# Interface edits in a nanobody designed against toxin HicA

## The starting design

The starting design is a 125-residue nanobody (VHH), modelled with its CDR loops against a largely helical patch of the toxin HicA.

Target sequence: MDKKEIINKLTNNNKNIKYSYFCNIIESFGFVCKRQRGSHRIYSRIGISELINIQNVNGEVKPYQVKQFLYLVNKYNLEE

Starting binder sequence: QVQLVETGGGLVQTGGSLRLSCKASGRTRSILLVGWFRQAPGKERDFVAKIEWVTRETTYADSVKGRFTISRDNASNMVYLLMNNLKPEDTAVYYCAAKTSFGEIDTRVSDYDYWGQGTQVTVSS

Backbone model:
Amino acid sequence: MDKKEIINKLTNNNKNIKYSYFCNIIESFGFVCKRQRGSHRIYSRIGISELINIQNVNGEVKPYQVKQFLYLVNKYNLEE
Amino acid sequence: QVQLVETGGGLVQTGGSLRLSCKASGRTRSILLVGWFRQAPGKERDFVAKIEWVTRETTYADSVKGRFTISRDNASNMVYLLMNNLKPEDTAVYYCAAKTSFGEIDTRVSDYDYWGQGTQVTVSS
Repeated sequence: MDKKEIINKLTNNNKNIKYSYFCNIIESFGFVCKRQRGSHRIYSRIGISELINIQNVNGEVKPYQVKQFLYLVNKYNLEE
Repeated sequence: QVQLVETGGGLVQTGGSLRLSCKASGRTRSILLVGWFRQAPGKERDFVAKIEWVTRETTYADSVKGRFTISRDNASNMVYLLMNNLKPEDTAVYYCAAKTSFGEIDTRVSDYDYWGQGTQVTVSS
């Protein structure tokens, strides 16, 4: 799936996003899971100083976690 | 390093309308959201409205809901505040501000990293 299409979809809807789906998206953007602790995964990517903490909440992620990812995509121009 | 410049302030009569503009420049990809604040003489700087940079989701202070509209064109570095049905109590210096770091609280002055110099809005009786 085209990264731009994924970003457009998430930009228009950040609610009810499945946890496993979102983790797969993050990994397809080059992030690597560095730690998993209970319901949390911590992701990092070379060249990006911010970490992404993704929490599994009843099989979904919180909207603010989607917004944080979209912020990093925009800040670092990751759609390419 | 983001620079913000407000324009569009001025004198308007009660019931009138005014549109403020905020031009962002510099590292605008670092912007998480833009807010408008206002400060009346002798008062603290208060939250007015905010817009998410990417999603363009908006939030308003209760005192301006239904009267003020914050907007941003797609891919534009311009943020607008359309103020309708203005009242004397809306008289203030209006500031635009940019938040460039993630945080869950985003309606306080301390949550914003870059500020414009402000533009005066005066609403006469």

Residues are numbered sequentially along each chain, without an antibody scheme. All structures and outcomes here are computed predictions, not laboratory measurements.

Target Tyr71 hydrogen-bonds to the backbones of binder Ser30 (CDR1) and Thr100 (CDR3) and lies against binder Leu32. Binder Arg29 and Val54 meet target Asn74, while binder Phe102 rests on target Gln68. In CDR2, Glu57 forms a hydrogen bond with target Asn14 and a salt bridge with target Lys67.

## I105G

Binder Ile105, in CDR3, has no lasting target contact. With glycine there, the predicted hold on the target is weaker. No reliable pose emerges and contacts do not explain the loss. The starting design stays.

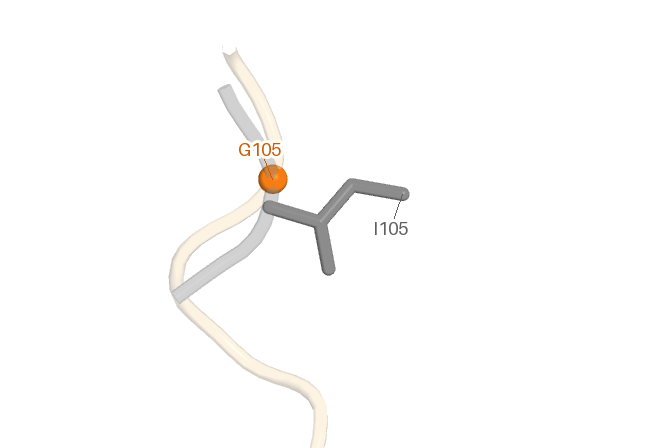
I105G, with no target residue near enough to draw; close-ups show old side chains in gray, new ones in orange and target residues in blue. Dashes in these pictures mark polar contacts in a single prediction; the discussion ignores those that don't recur across predictions.

## V54S and T55Y

In CDR2, Val54 lies against target Asn74, and Thr55 grazes target Thr11 and Leu70. Next to the starting design, this variant is predicted to bind worse and is dropped. Its placement is uncertain; serine may sacrifice packing, or tyrosine may be too bulky.

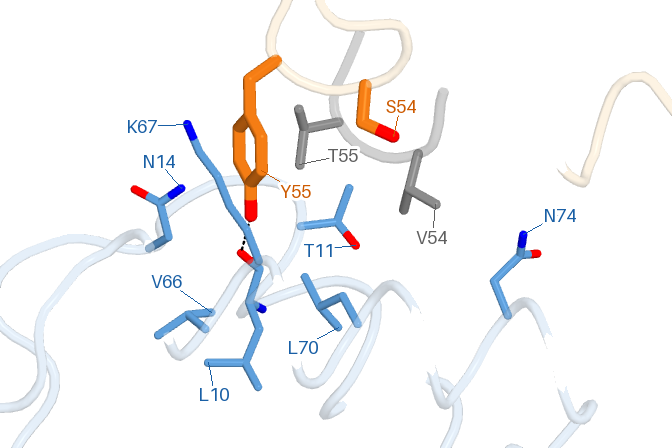
V54S and T55Y, with target Thr11, Asn14, Lys67, Leu70 and Asn74.

## R29E and S30D

The backbones of binder Arg29 and Ser30 bond to target Asn74 and Tyr71, respectively, and Arg29 also touches target Asn77. After these edits the modelled interface is plausibly less stable, so neither is kept. The pose is unresolved, but shorter acidic side chains may be unable to replace arginine's reach.

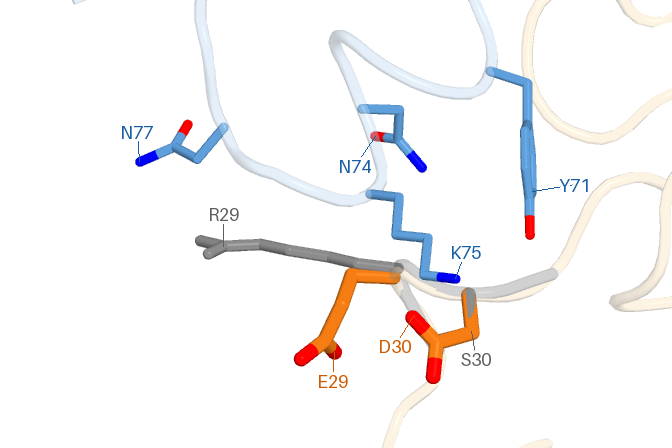
R29E and S30D laid onto the earlier design's pose, with target Tyr71, Asn74, Lys75 and Asn77.

## F102T

Threonine replaces binder Phe102, which rests on target Gln68. Predicted binding strength shrinks, and the starting design stands. No dependable pose is found; a small polar residue probably covers too little of the helix.

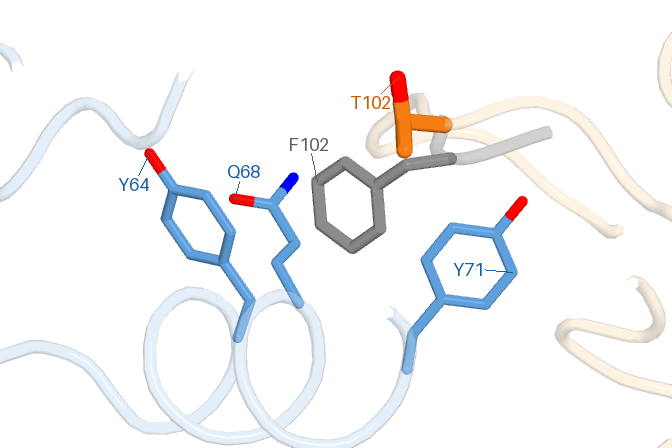
F102T, with target Tyr64, Gln68 and Tyr71.

## F102L

The same binder ring, against target Gln68, now gives way to leucine. Predicted affinity improves, making this the best design so far. Leu102 touches target Glu50, Gln68 and Tyr71, suggesting that a flexible hydrophobic side chain fits better in this version of the binder.

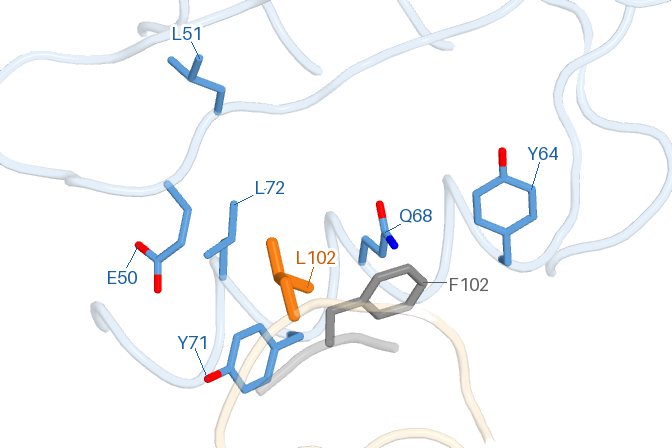
F102L, with target Glu50, Tyr64, Gln68 and Tyr71.

## R29K and S30K

Lysines replace binder Arg29 and Ser30, which hydrogen-bond to target Asn74 and Tyr71. Computed binding moves sharply downward, and both edits are discarded. The variant cannot be placed with confidence. Lysine may fail to reproduce arginine's hydrogen bonding, and added positive charge may repel target Lys75.

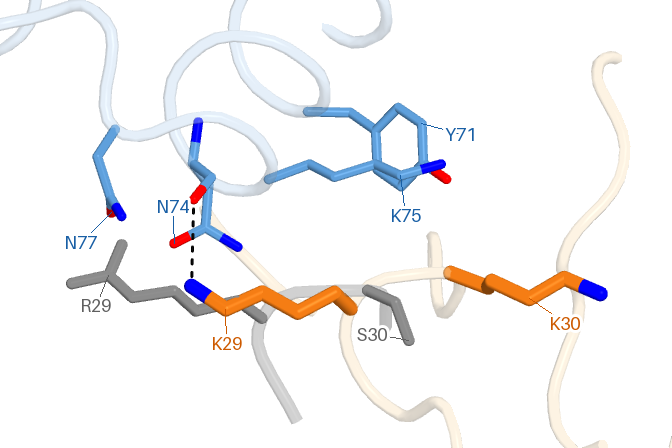
R29K and S30K, with target Tyr71, Asn74, Lys75 and Asn77.

## S30G and L32W

Binder Ser30 and Leu32 both meet target Tyr71, through a backbone bond and packing, respectively. The variant's predicted grip is stronger, and both edits join Leu102 in the best design so far.

Gly30 retains the backbone bond, while Trp32 spans target Tyr64, Lys67 and Tyr71. Binder Glu52 now touches target Lys67 and the binder Gly103 backbone bonds to target Tyr64, although Leu102 leaves target Glu50. Wider coverage of the helix may explain the gain, but neither edit is isolated.

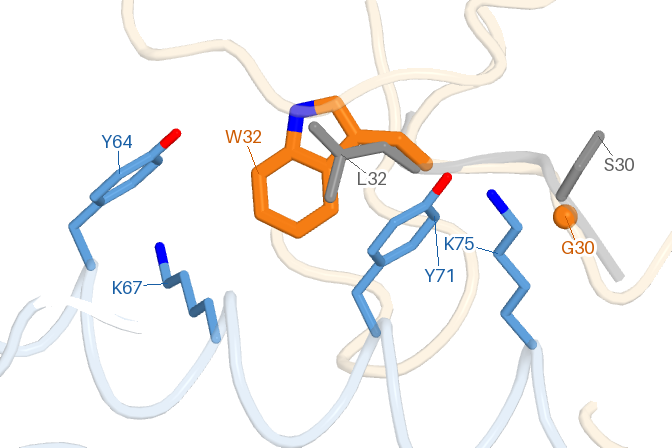
S30G and L32W, with target Tyr64, Lys67, Tyr71 and Lys75.

## R29S and G30N

Binder Arg29 now bonds to target Asn74 through both backbone and side chain and touches target Asn77; binder Gly30 bonds to target Tyr71. This variant is expected to bind worse than the best design so far and is set aside. At these positions only the binder's backbone bonds survive, pointing to the missing arginine side chain as a likely cost.

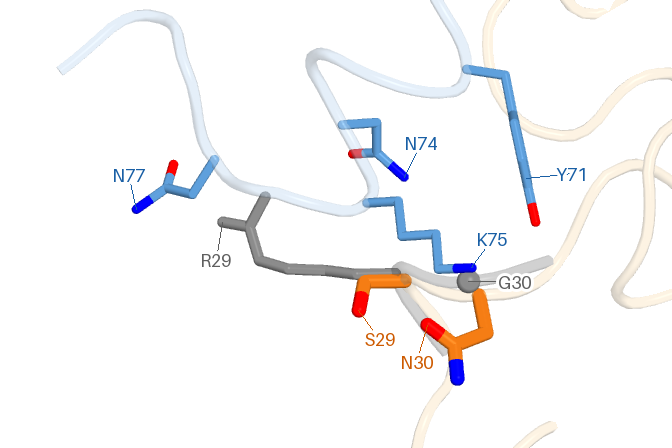
R29S and G30N, with target Tyr71, Asn74, Lys75 and Asn77.

## L102F and I105G

Binder Leu102 sits against target Gln68 and Tyr71, whereas Ile105 still lacks a steady partner. The modelled interface is plausibly more stable, and both edits are carried forward.

Phe102 spreads across target Tyr64, Lys67, Gln68 and Tyr71, while binder Trp32 and Gly103 lose their contacts with Tyr64. Gly105 makes no lasting contact. Phenylalanine and glycine were each disfavored at these positions earlier, so context appears to matter: the altered CDR1 or a more flexible CDR3 may let the ring settle differently.

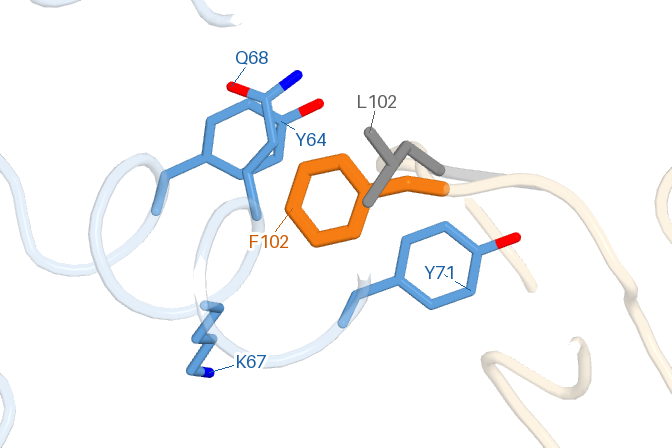
L102F, with target Tyr64, Lys67, Gln68 and Tyr71.

## R29Y and F102V

Binder Arg29 engages target Asn74, Lys75 and Asn77, and Phe102 covers the target helix from Tyr64 to Tyr71. Predicted binding strength falls steeply, so neither edit is retained. No trustworthy pose results; weakening both anchors together is a plausible cause.

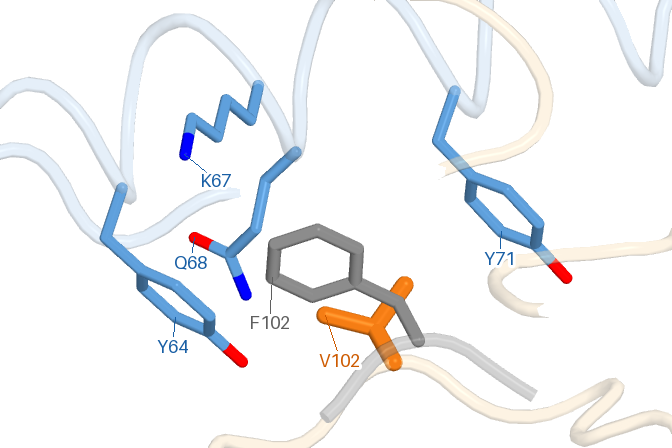
F102V, with target Tyr64, Lys67, Gln68 and Tyr71.

## I31V and F102L

Binder Ile31 only brushes target Tyr71, in contrast to the broad packing of Phe102. Predicted affinity is compromised, and the pair is dropped. Val31 remains peripheral, and Leu102 reaches only target Gln68 and Tyr71. Binder Trp32 and Gly103 regain target Tyr64, apparently without making up for the lost ring.

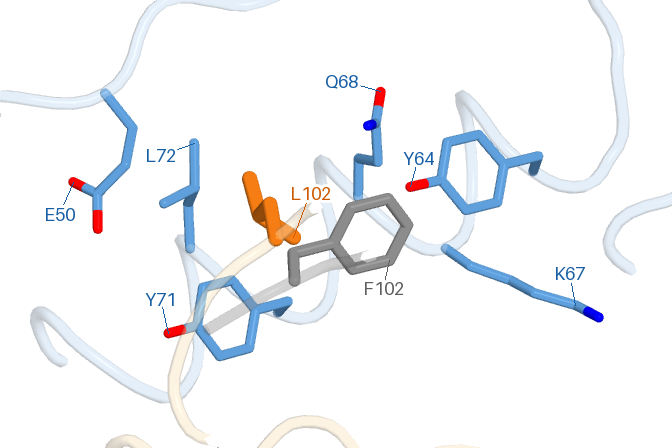
F102L, with target Glu50, Tyr64, Lys67, Gln68 and Tyr71.

## F102I and E104F

Binder Glu104 touches target Tyr64, at one end of the patch that Phe102 covers. Relative to the best design so far, computed binding moves downward, and the edits are not kept. Phe104 adds no new partner, while Ile102 loses target Tyr64 and Lys67, which probably contributes to the decline.

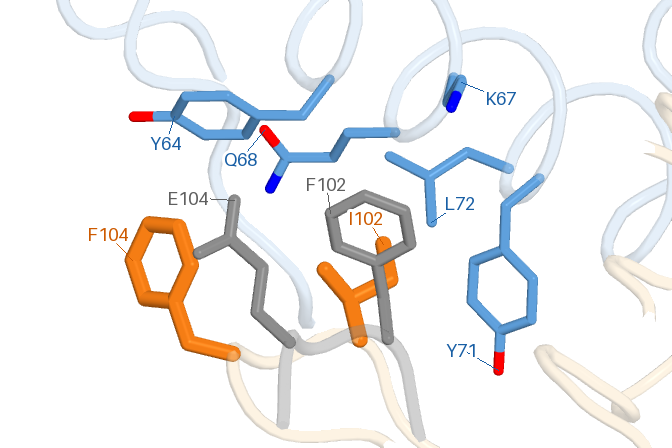
F102I and E104F, with target Tyr64, Lys67, Gln68, Tyr71 and Leu72.

## R29K and F102W

These edits preserve the charge of binder Arg29, beside target Asn74, and the aromatic character of Phe102 on the target helix. The predicted hold is weaker, so both earlier residues stay.

Trp102 meets the same partners as phenylalanine. Lys29 keeps its backbone bond and gains a bond to target Asn77, but its side chain neither bonds to target Asn74 nor touches Lys75. Those losses, or tryptophan's bulk, may be responsible.

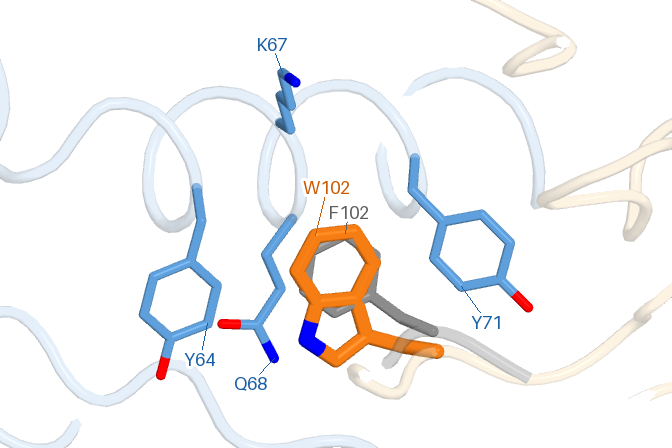
F102W, with target Tyr64, Lys67, Gln68 and Tyr71.

## G30R and I31Y

The binder Gly30 backbone bonds to target Tyr71, which Ile31 merely skims. The variant is predicted to bind worse and is discarded. Tyr31 stays marginal, while Arg30 loses the backbone bond and lies near target Lys75, where like charges probably repel.

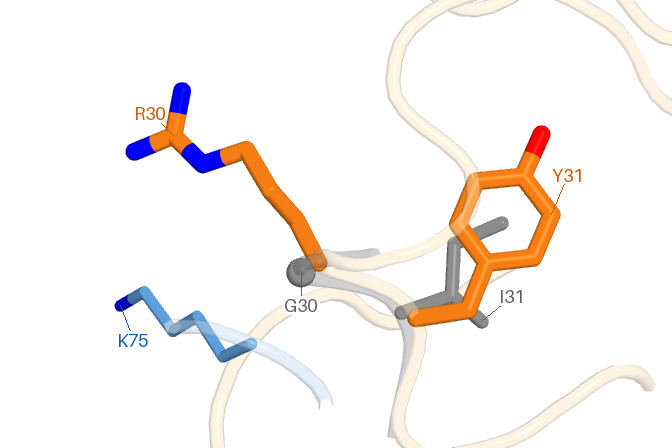
G30R and I31Y, with target Lys75.

## G30S and W32F

Binder Gly30 bonds to target Tyr71, and Trp32 lies against target Lys67 and Tyr71. The computed interface is plausibly more stable, and this becomes the best design so far. Ser30 keeps the backbone bond, and Phe32 touches only Tyr71. Contacts do not explain the gain; serine may steady the loop, or the smaller ring may fit more easily.

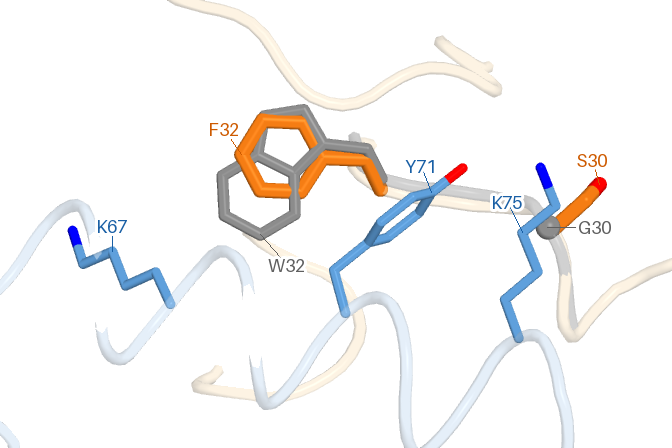
G30S and W32F, with target Lys67, Tyr71 and Lys75.

## T100I and F102E

The binder Thr100 backbone bonds to target Tyr71, and Phe102 covers target Tyr64, Lys67, Gln68 and Tyr71. Expected binding strength shrinks greatly, and neither edit is adopted. The pose is uncertain, but burying a carboxylate in place of a ring is probably costly, and isoleucine may also disturb the loop.

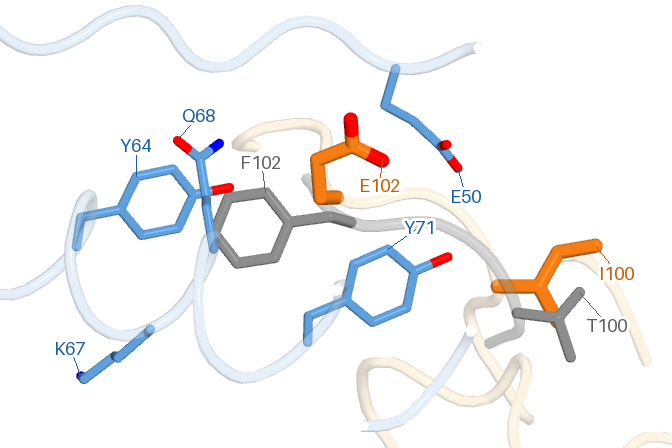
T100I and F102E, with target Glu50, Tyr64, Lys67, Gln68 and Tyr71.

## The final design and what the predictions favor

The best design overall is the G30S and W32F variant: QVQLVETGGGLVQTGGSLRLSCKASGRTRSIFLVGWFRQAPGKERDFVAKIEWVTRETTYADSVKGRFTISRDNASNMVYLLMNNLKPEDTAVYYCAAKTSFGEGDTRVSDYDYWGQGTQVTVSS

It has a confidently modelled interface and is predicted to bind far better than the start. Because positions 30 and 102 return to their original residues, the net edits are L32F and I105G.

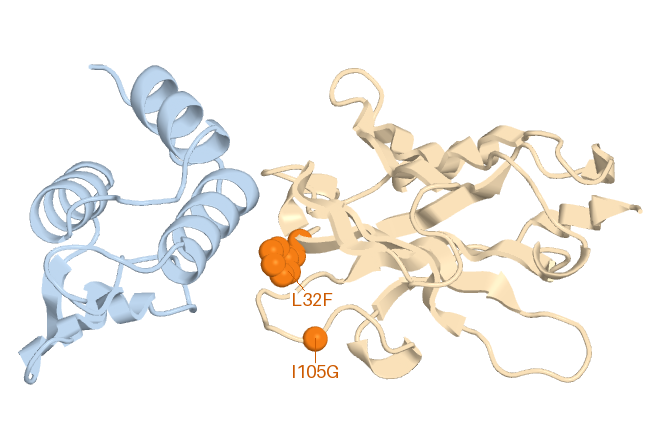
The final complex, with the target pale blue, the binder pale orange and side chains that differ from the start as orange spheres.

The predictions favor a binder that surrounds target Tyr71, with backbone hydrogen bonds from positions 30 and 100 and phenylalanines at 32 and 102. Leucine at 102 is preferred only in the starting background. Glycine at 105 is disfavored alone and succeeds only alongside other edits.

On one flank, the favored binder offers Arg29 to target Asn74, Lys75 and Asn77, with Val54 also against Asn74. On the other, acidic Glu52 and Glu57 form salt bridges with target Lys67, and Glu104 rests on target Tyr64.

The predictions disfavor replacing binder Arg29, putting either charge at position 30, and placing β-branched or acidic residues at 102, although most of this evidence comes from paired edits.